User: My target is an acyl dehydratase from Hoeflea. What site does my 82-residue minibinder face?

Target: MKIELSATWTPSQQEFDLFARISGDDNPIHVDPDFSARTAFGRTVSHGMLIYTKLWGLLIASHPEIRQMGQTMMFPNPCYTGEPVELTVSGECPGTLSVRAARTADGAELLVGETEVA

Starting binder: QLEDLDDALERVDKKLKKQGFPEKEIKKFKRRLRDAAKEILEKDDEDSEEEYQLILDLSDSIVAVAAFPRKPFGKWFRFRLQ

Here is the predicted structure of the unmutated complex.
Amino acid sequence: MKIELSATWTPSQQEFDLFARISGDDNPIHVDPDFSARTAFGRTVSHGMLIYTKLWGLLIASHPEIRQMGQTMMFPNPCYTGEPVELTVSGECPGTLSVRAARTADGAELLVGETEVA
Amino acid sequence: QLEDLDDALERVDKKLKKQGFPEKEIKKFKRRLRDAAKEILEKDDEDSEEEYQLILDLSDSIVAVAAFPRKPFGKWFRFRLQ
Repeated sequence: MKIELSATWTPSQQEFDLFARISGDDNPIHVDPDFSARTAFGRTVSHGMLIYTKLWGLLIASHPEIRQMGQTMMFPNPCYTGEPVELTVSGECPGTLSVRAARTADGAELLVGETEVA
Repeated sequence: QLEDLDDALERVDKKLKKQGFPEKEIKKFKRRLRDAAKEILEKDDEDSEEEYQLILDLSDSIVAVAAFPRKPFGKWFRFRLQ
């Protein structure tokens, strides 16, 4: 079965805050704007795992029976609130899906990886 | 109008078990979700319905690696379920 999915997601601070609560990752870089202003980023950044959660959500909205068997991924660039992200999932199931998140304004990759599915 | 929290927790439990999450991690996730969702509902302000729906939507999309809070930029990592 071939899979080709895409969507646009605009990250919000509300999402960062709620994801921190459910994931247990409350690192201030994601949720504290005063702390983040003192870092090289200058503002809050998304959890990498929030980005992946959006990609997985895109997949299971269309294919709720798919099981994740494995994942490899990297987070090359920071994900900022208010800057739209293109989410893409493509490949074959069963098999390997390529997952990608990229900022629409400049094409910067925020997540690249592969999901093994059955 | 809003989905019952106990029903949402049961749905998440079934999803995580089907995906092969360790039982201890499922318990931790459900506790965090319950606590956060109860605070949203008890706050009961103009944003509460939107926040409740959003936290449930995020929870429905969660996968095993969501419990790993510290991932370094620029490095590959890998996991397998089971």

Reply: The site combines a helical surface, including target Leu18, Ile22 and Thr53, with a strand running from Gln68 toward Phe75. All structures and binding outcomes here are computed predictions, not measurements.

User: Binder Ala36 rests against target Arg21. Would Ala36 to Leu likely compromise the binder's hold?

Reply: Yes, the predicted loss is severe. Leucine reaches target Leu18 and Ile22 as well, but binder Gln19 loses its hydrogen bonds to the target backbone. Extra bulk in the binder's second helix may disturb the seating. The starting design remains the incumbent, the best so far.

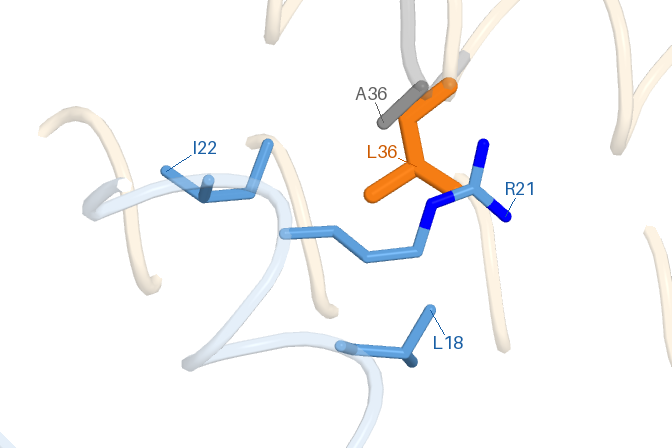
Ala36 to Leu, with the old side chain gray, the new one orange, and target Leu18, Arg21 and Ile22 blue. Each close-up shows one of several predicted models, with close polar atoms joined by dashes; the text goes by what most predictions agree on, which may be fewer bonds.

User: Phe77, in the binder's strand, pairs backbones with target Met73 and touches Phe75. Does Phe77 to Trp strengthen binding?

Reply: No, predicted binding stays roughly where it is. Tryptophan adds packing against target Met49 and Met73, but the unchanged backbone pairing may matter more. The swap is not kept.

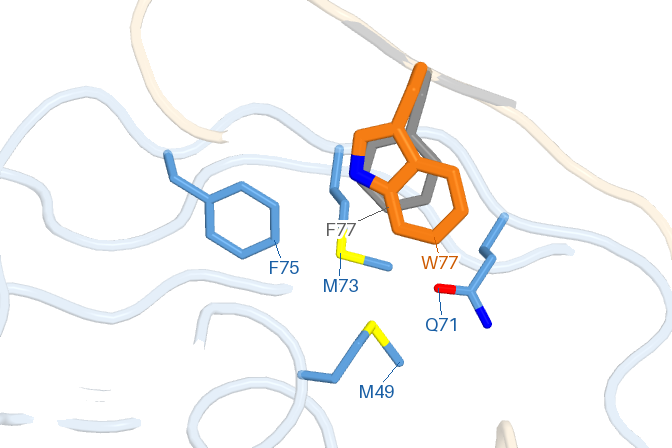
Phe77 to Trp beside target Met49, Met73 and Phe75.

User: Binder Ala36 touches target Arg21, Leu54 meets target Gln14, Glu15 and Leu18, and Arg70 grazes target Asp25. Does combining Ala36 to Asp, Leu54 to Tyr and Arg70 to Lys at least match the incumbent?

Reply: No, it is predicted to fall far short. No reliable bound arrangement emerges, so contacts cannot explain the result, and no single swap can be blamed.

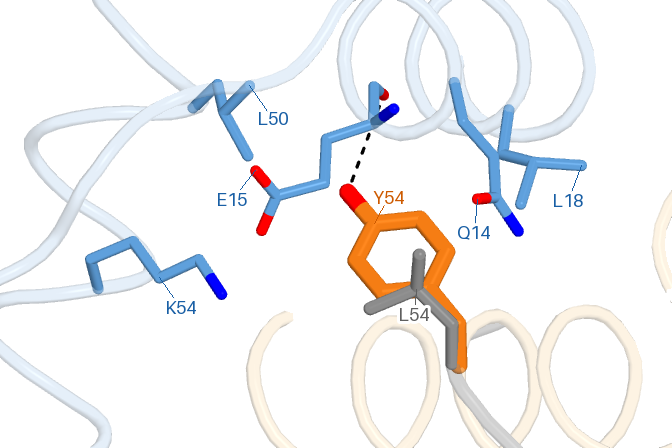
Leu54 to Tyr near target Gln14, Glu15 and Leu18.

User: Ala64, in the binder's third helix, just brushes target Gln68. Assuming Ala64 to Leu, is binding predicted to drop?

Reply: No, it's predicted to rise, and this variant becomes the incumbent. Leucine finds no consistent target partner here, but binder Val63 now meets target Met49, and binder Pro72 meets target Phe75. The benefit may be indirect, through how the helix settles.

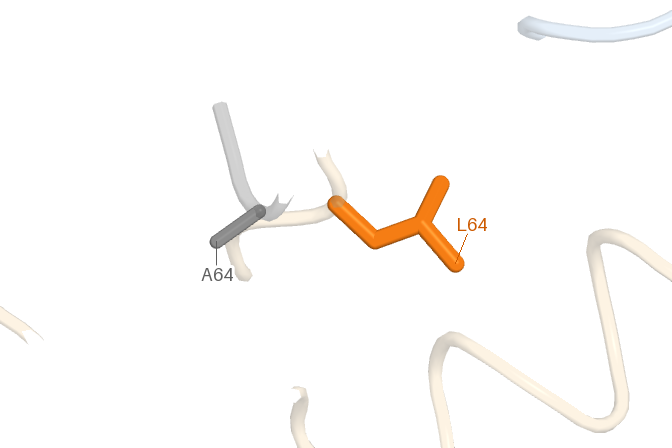
Ala64 to Leu, with no target residue near enough to show.

User: Binder Leu54 touches target Gln14, Glu15 and Leu18, and Leu58 meets target Phe19. Binder Phe79 lies against target Tyr52 and Gln68 and pairs backbones with Gln71. Would Leu54 to Met, Leu58 to Glu and Phe79 to Arg together hurt?

Reply: Yes, they're predicted to hurt badly, leaving no dependable placement for the binder. Putting charges against aromatic target residues could be costly, though the swaps aren't tested separately.

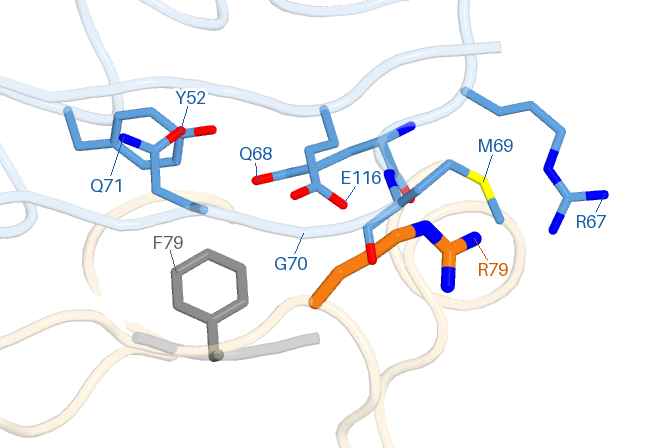
Phe79 to Arg, overlaid on the earlier design's pose, near target Tyr52, Gln68 and Gln71.

User: Pro72, in a binder loop, lies against target Phe75. Would Pro72 to Ser likely compromise the hold?

Reply: Yes, the modelled hold is much weaker. Serine keeps no stable target contact, the binder shifts, and its Lys18 loses a salt bridge to target Glu65. Proline's rigidity plausibly holds the loop in shape.

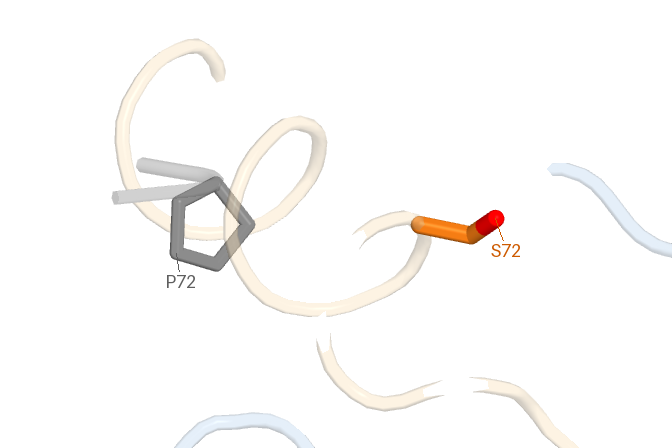
Pro72 to Ser, with the old binder overlaid on the new pose and no target residue near enough to show.

User: Glu51, in the binder's third helix, rests on target Gln14. Does Glu51 to Asp strengthen binding?

Reply: No, predicted binding gets far weaker. Aspartate hydrogen-bonds to target Gln14 and touches Leu18, but binder Lys18, Gln19 and Leu54 lose contacts. The shorter side chain may hold its charge awkwardly close to the nonpolar target Leu18.

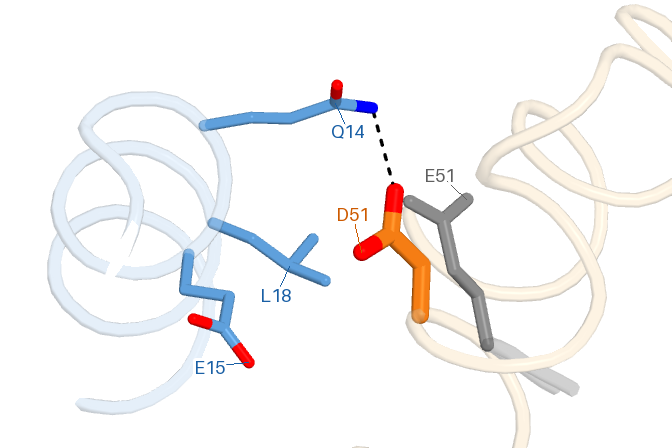
Glu51 to Asp near target Gln14, Glu15 and Leu18, with the old binder overlaid on the new pose.

User: Consider Glu51 to Leu, Phe77 to Ile and Leu81 to Phe together. Binder Glu51 touches target Gln14, Phe77 meets target Met73 and Phe75, and Leu81 touches target Gln68 while pairing backbones with Met69. Is this variant at least as good as the incumbent?

Reply: Yes, it is predicted to surpass it, and all three swaps carry forward. Leu51 spans target Gln14, Glu15 and Leu18, Ile77 keeps the same partners, and Phe81 adds packing on target Met69 and Gly70. Broader nonpolar contact at both ends of the site may help, but no swap can take the credit alone.

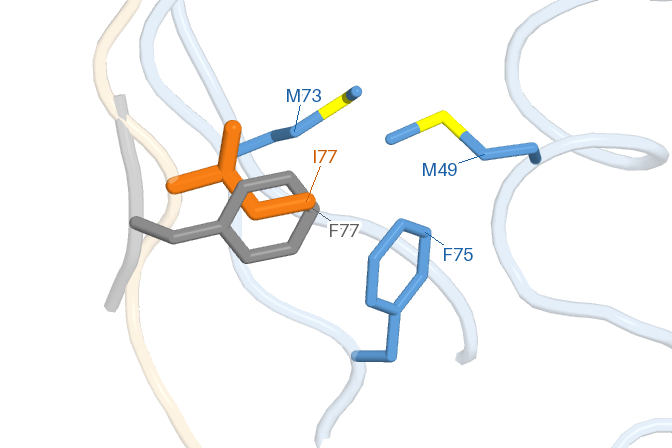
Phe77 to Ile beside target Met49, Met73 and Phe75.

User: Arg78, in the binder's strand, leans on target Thr72. Assuming Arg78 to Lys, is binding predicted to drop?

Reply: No, it's predicted to stay level, so arginine stays. Lysine also touches target Thr72, and either long, positive side chain seems to serve.

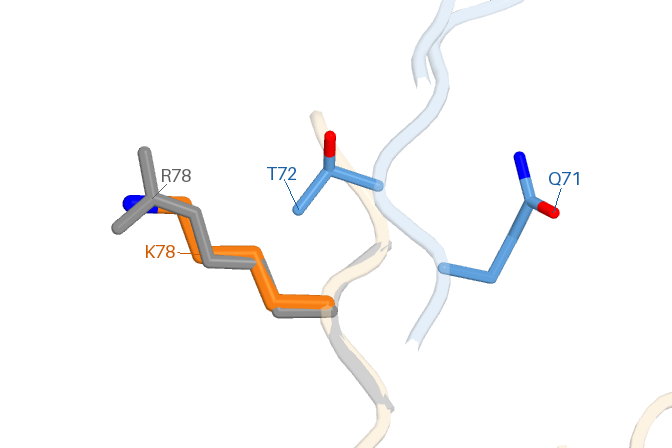
Arg78 to Lys beside target Gln71 and Thr72.

User: Leu33, in the binder's second helix, sits against target Ile22. Would Leu33 to Arg hurt how the binder sticks?

Reply: Yes, it's predicted to hurt greatly. Arginine still reaches target Ile22, but the binder moves, and its Arg32 loses a hydrogen bond to that residue's backbone. A charge probably suits this greasy spot poorly.

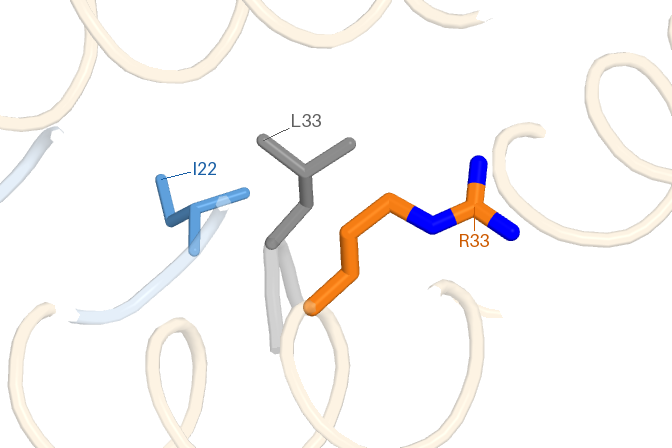
Leu33 to Arg beside target Ile22.

User: The binder's loop residue Phe73 has no lasting target contact in the incumbent. Would Phe73 to Leu likely compromise the hold?

Reply: Unlikely; the predicted hold is about the same. Leucine finds no regular partner either, suggesting the ring adds little here. The incumbent stands.

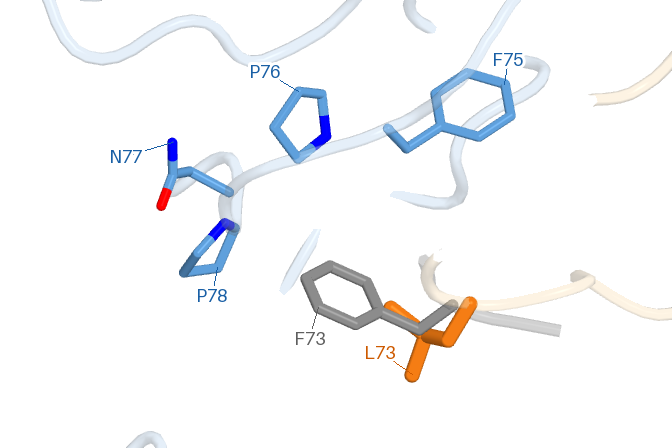
Phe73 to Leu near target Phe75 and Pro78.

User: Binder Leu51 covers target Gln14, Glu15 and Leu18. Does Leu51 to Met strengthen binding?

Reply: No, computed binding hardly changes, and leucine is retained. Methionine meets the same residues, probably because it offers similar nonpolar reach.

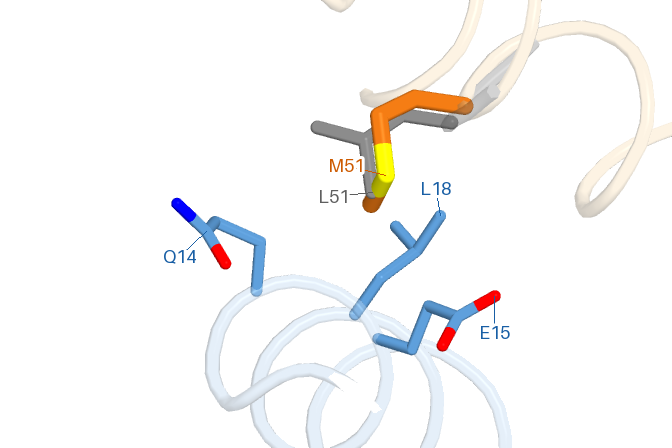
Leu51 to Met beside target Gln14, Glu15 and Leu18.

User: At that same position, does Leu51 to Val clear the bar set by the incumbent?

Reply: No, it is predicted to fall short. Valine touches target Gln14 and Leu18 but loses Glu15. Being shorter and branched near the backbone, it may fit both the patch and the helix less well.

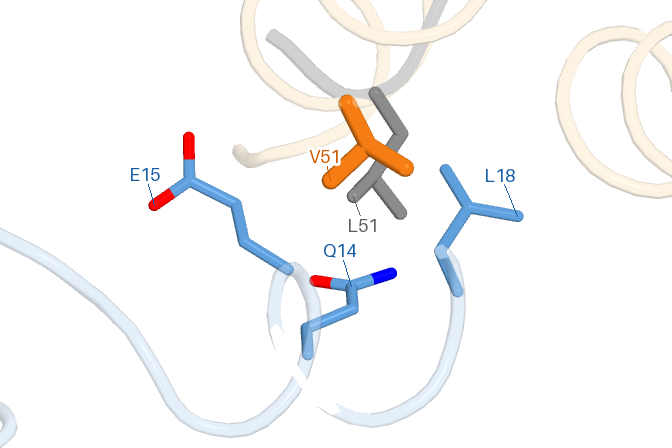
Leu51 to Val near target Gln14, Glu15 and Leu18.

User: Binder Ile40 touches target Leu18, Ser61 meets target Tyr52 and hydrogen-bonds to Thr53, and binder Phe81 covers target Gln68 through Gly70. Assuming Ile40 to His, Ser61 to Pro and Phe81 to Arg, is binding predicted to drop?

Reply: Yes, it's predicted to drop sharply. His40 loses touch with the target, Pro61 meets target Thr53 and Trp56 without the hydrogen bond, and Arg81 retains only target Met69. Proline may also distort the third helix, though each swap's share is unknown.

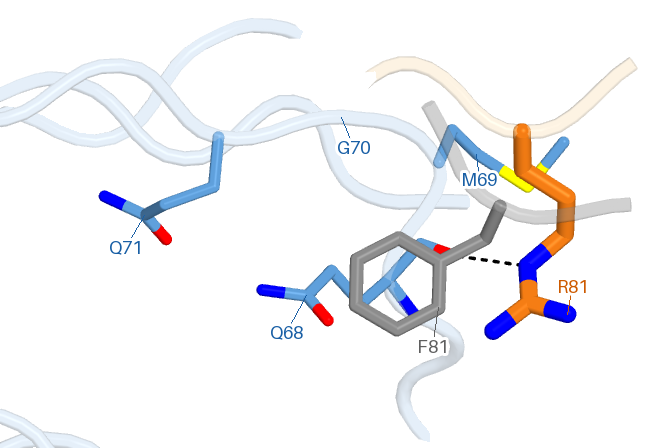
Phe81 to Arg near target Gln68, Met69 and Gly70.

User: Asp47, in the binder's third helix, skims target Gln14. Would Asp47 to Asn hurt?

Reply: No real effect is predicted, and the swap is not kept. Asparagine makes equally faint contact, so the charge here probably matters little.

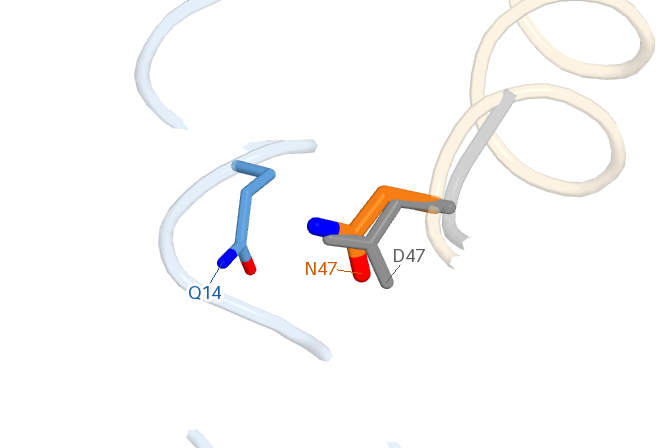
Asp47 to Asn near target Gln14.

User: Binder Leu51 covers target Gln14, Glu15 and Leu18; Asp57 grazes target Thr53, Lys54 and Gly57; and Ser61 meets target Tyr52 and Thr53. Would Leu51 to Val, Asp57 to Glu and Ser61 to Asp likely compromise the hold?

Reply: Yes, the predicted hold is far worse, with no trustworthy bound arrangement. Valine is already unfavorable alone, and a charge at the closely packed position 61 might add to the harm.

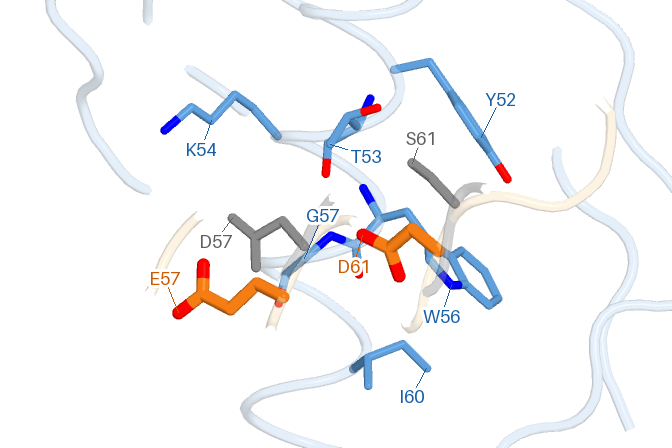
Ser61 to Asp and Asp57 to Glu, overlaid on the earlier design's pose, near target Tyr52, Thr53 and Lys54.

User: Which design is best overall, and what does this target want?

Reply: The best carries Ala64 to Leu, Glu51 to Leu, Phe77 to Ile and Leu81 to Phe. It is predicted to bind better than the start, with a confidently modelled interface where binder Leu64 now touches target Tyr52 and Gln71.

Final binder: QLEDLDDALERVDKKLKKQGFPEKEIKKFKRRLRDAAKEILEKDDEDSEELYQLILDLSDSIVLVAAFPRKPFGKWIRFRFQ

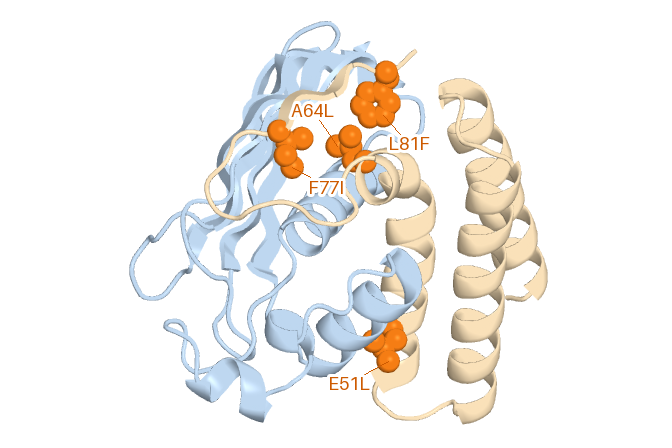
The final complex, with the target pale blue, the binder pale orange, and side chains changed from the start as orange spheres.

The predictions favor nonpolar side chains at binder positions 33, 40, 54, 55 and 58, covering target Leu18, Phe19 and Ile22, although only position 33 is tested alone. They favor leucine or methionine at 51, leucine over alanine at 64, a small residue at 36 and proline at 72. Polar links join binder Glu39 to target Arg21, Ser61 to target Thr53, and Arg70 to target Asp25.

Binder positions 77, 79 and 81 pair backbones with the target's strand and carry sizable hydrophobic side chains, with some latitude at 77. Positions 47, 73 and 78 tolerate the conservative swaps tried. The predictions argue against aspartate or valine at 51, extra bulk at 36, serine at 72, and charges on the hydrophobic face, most clearly at 33.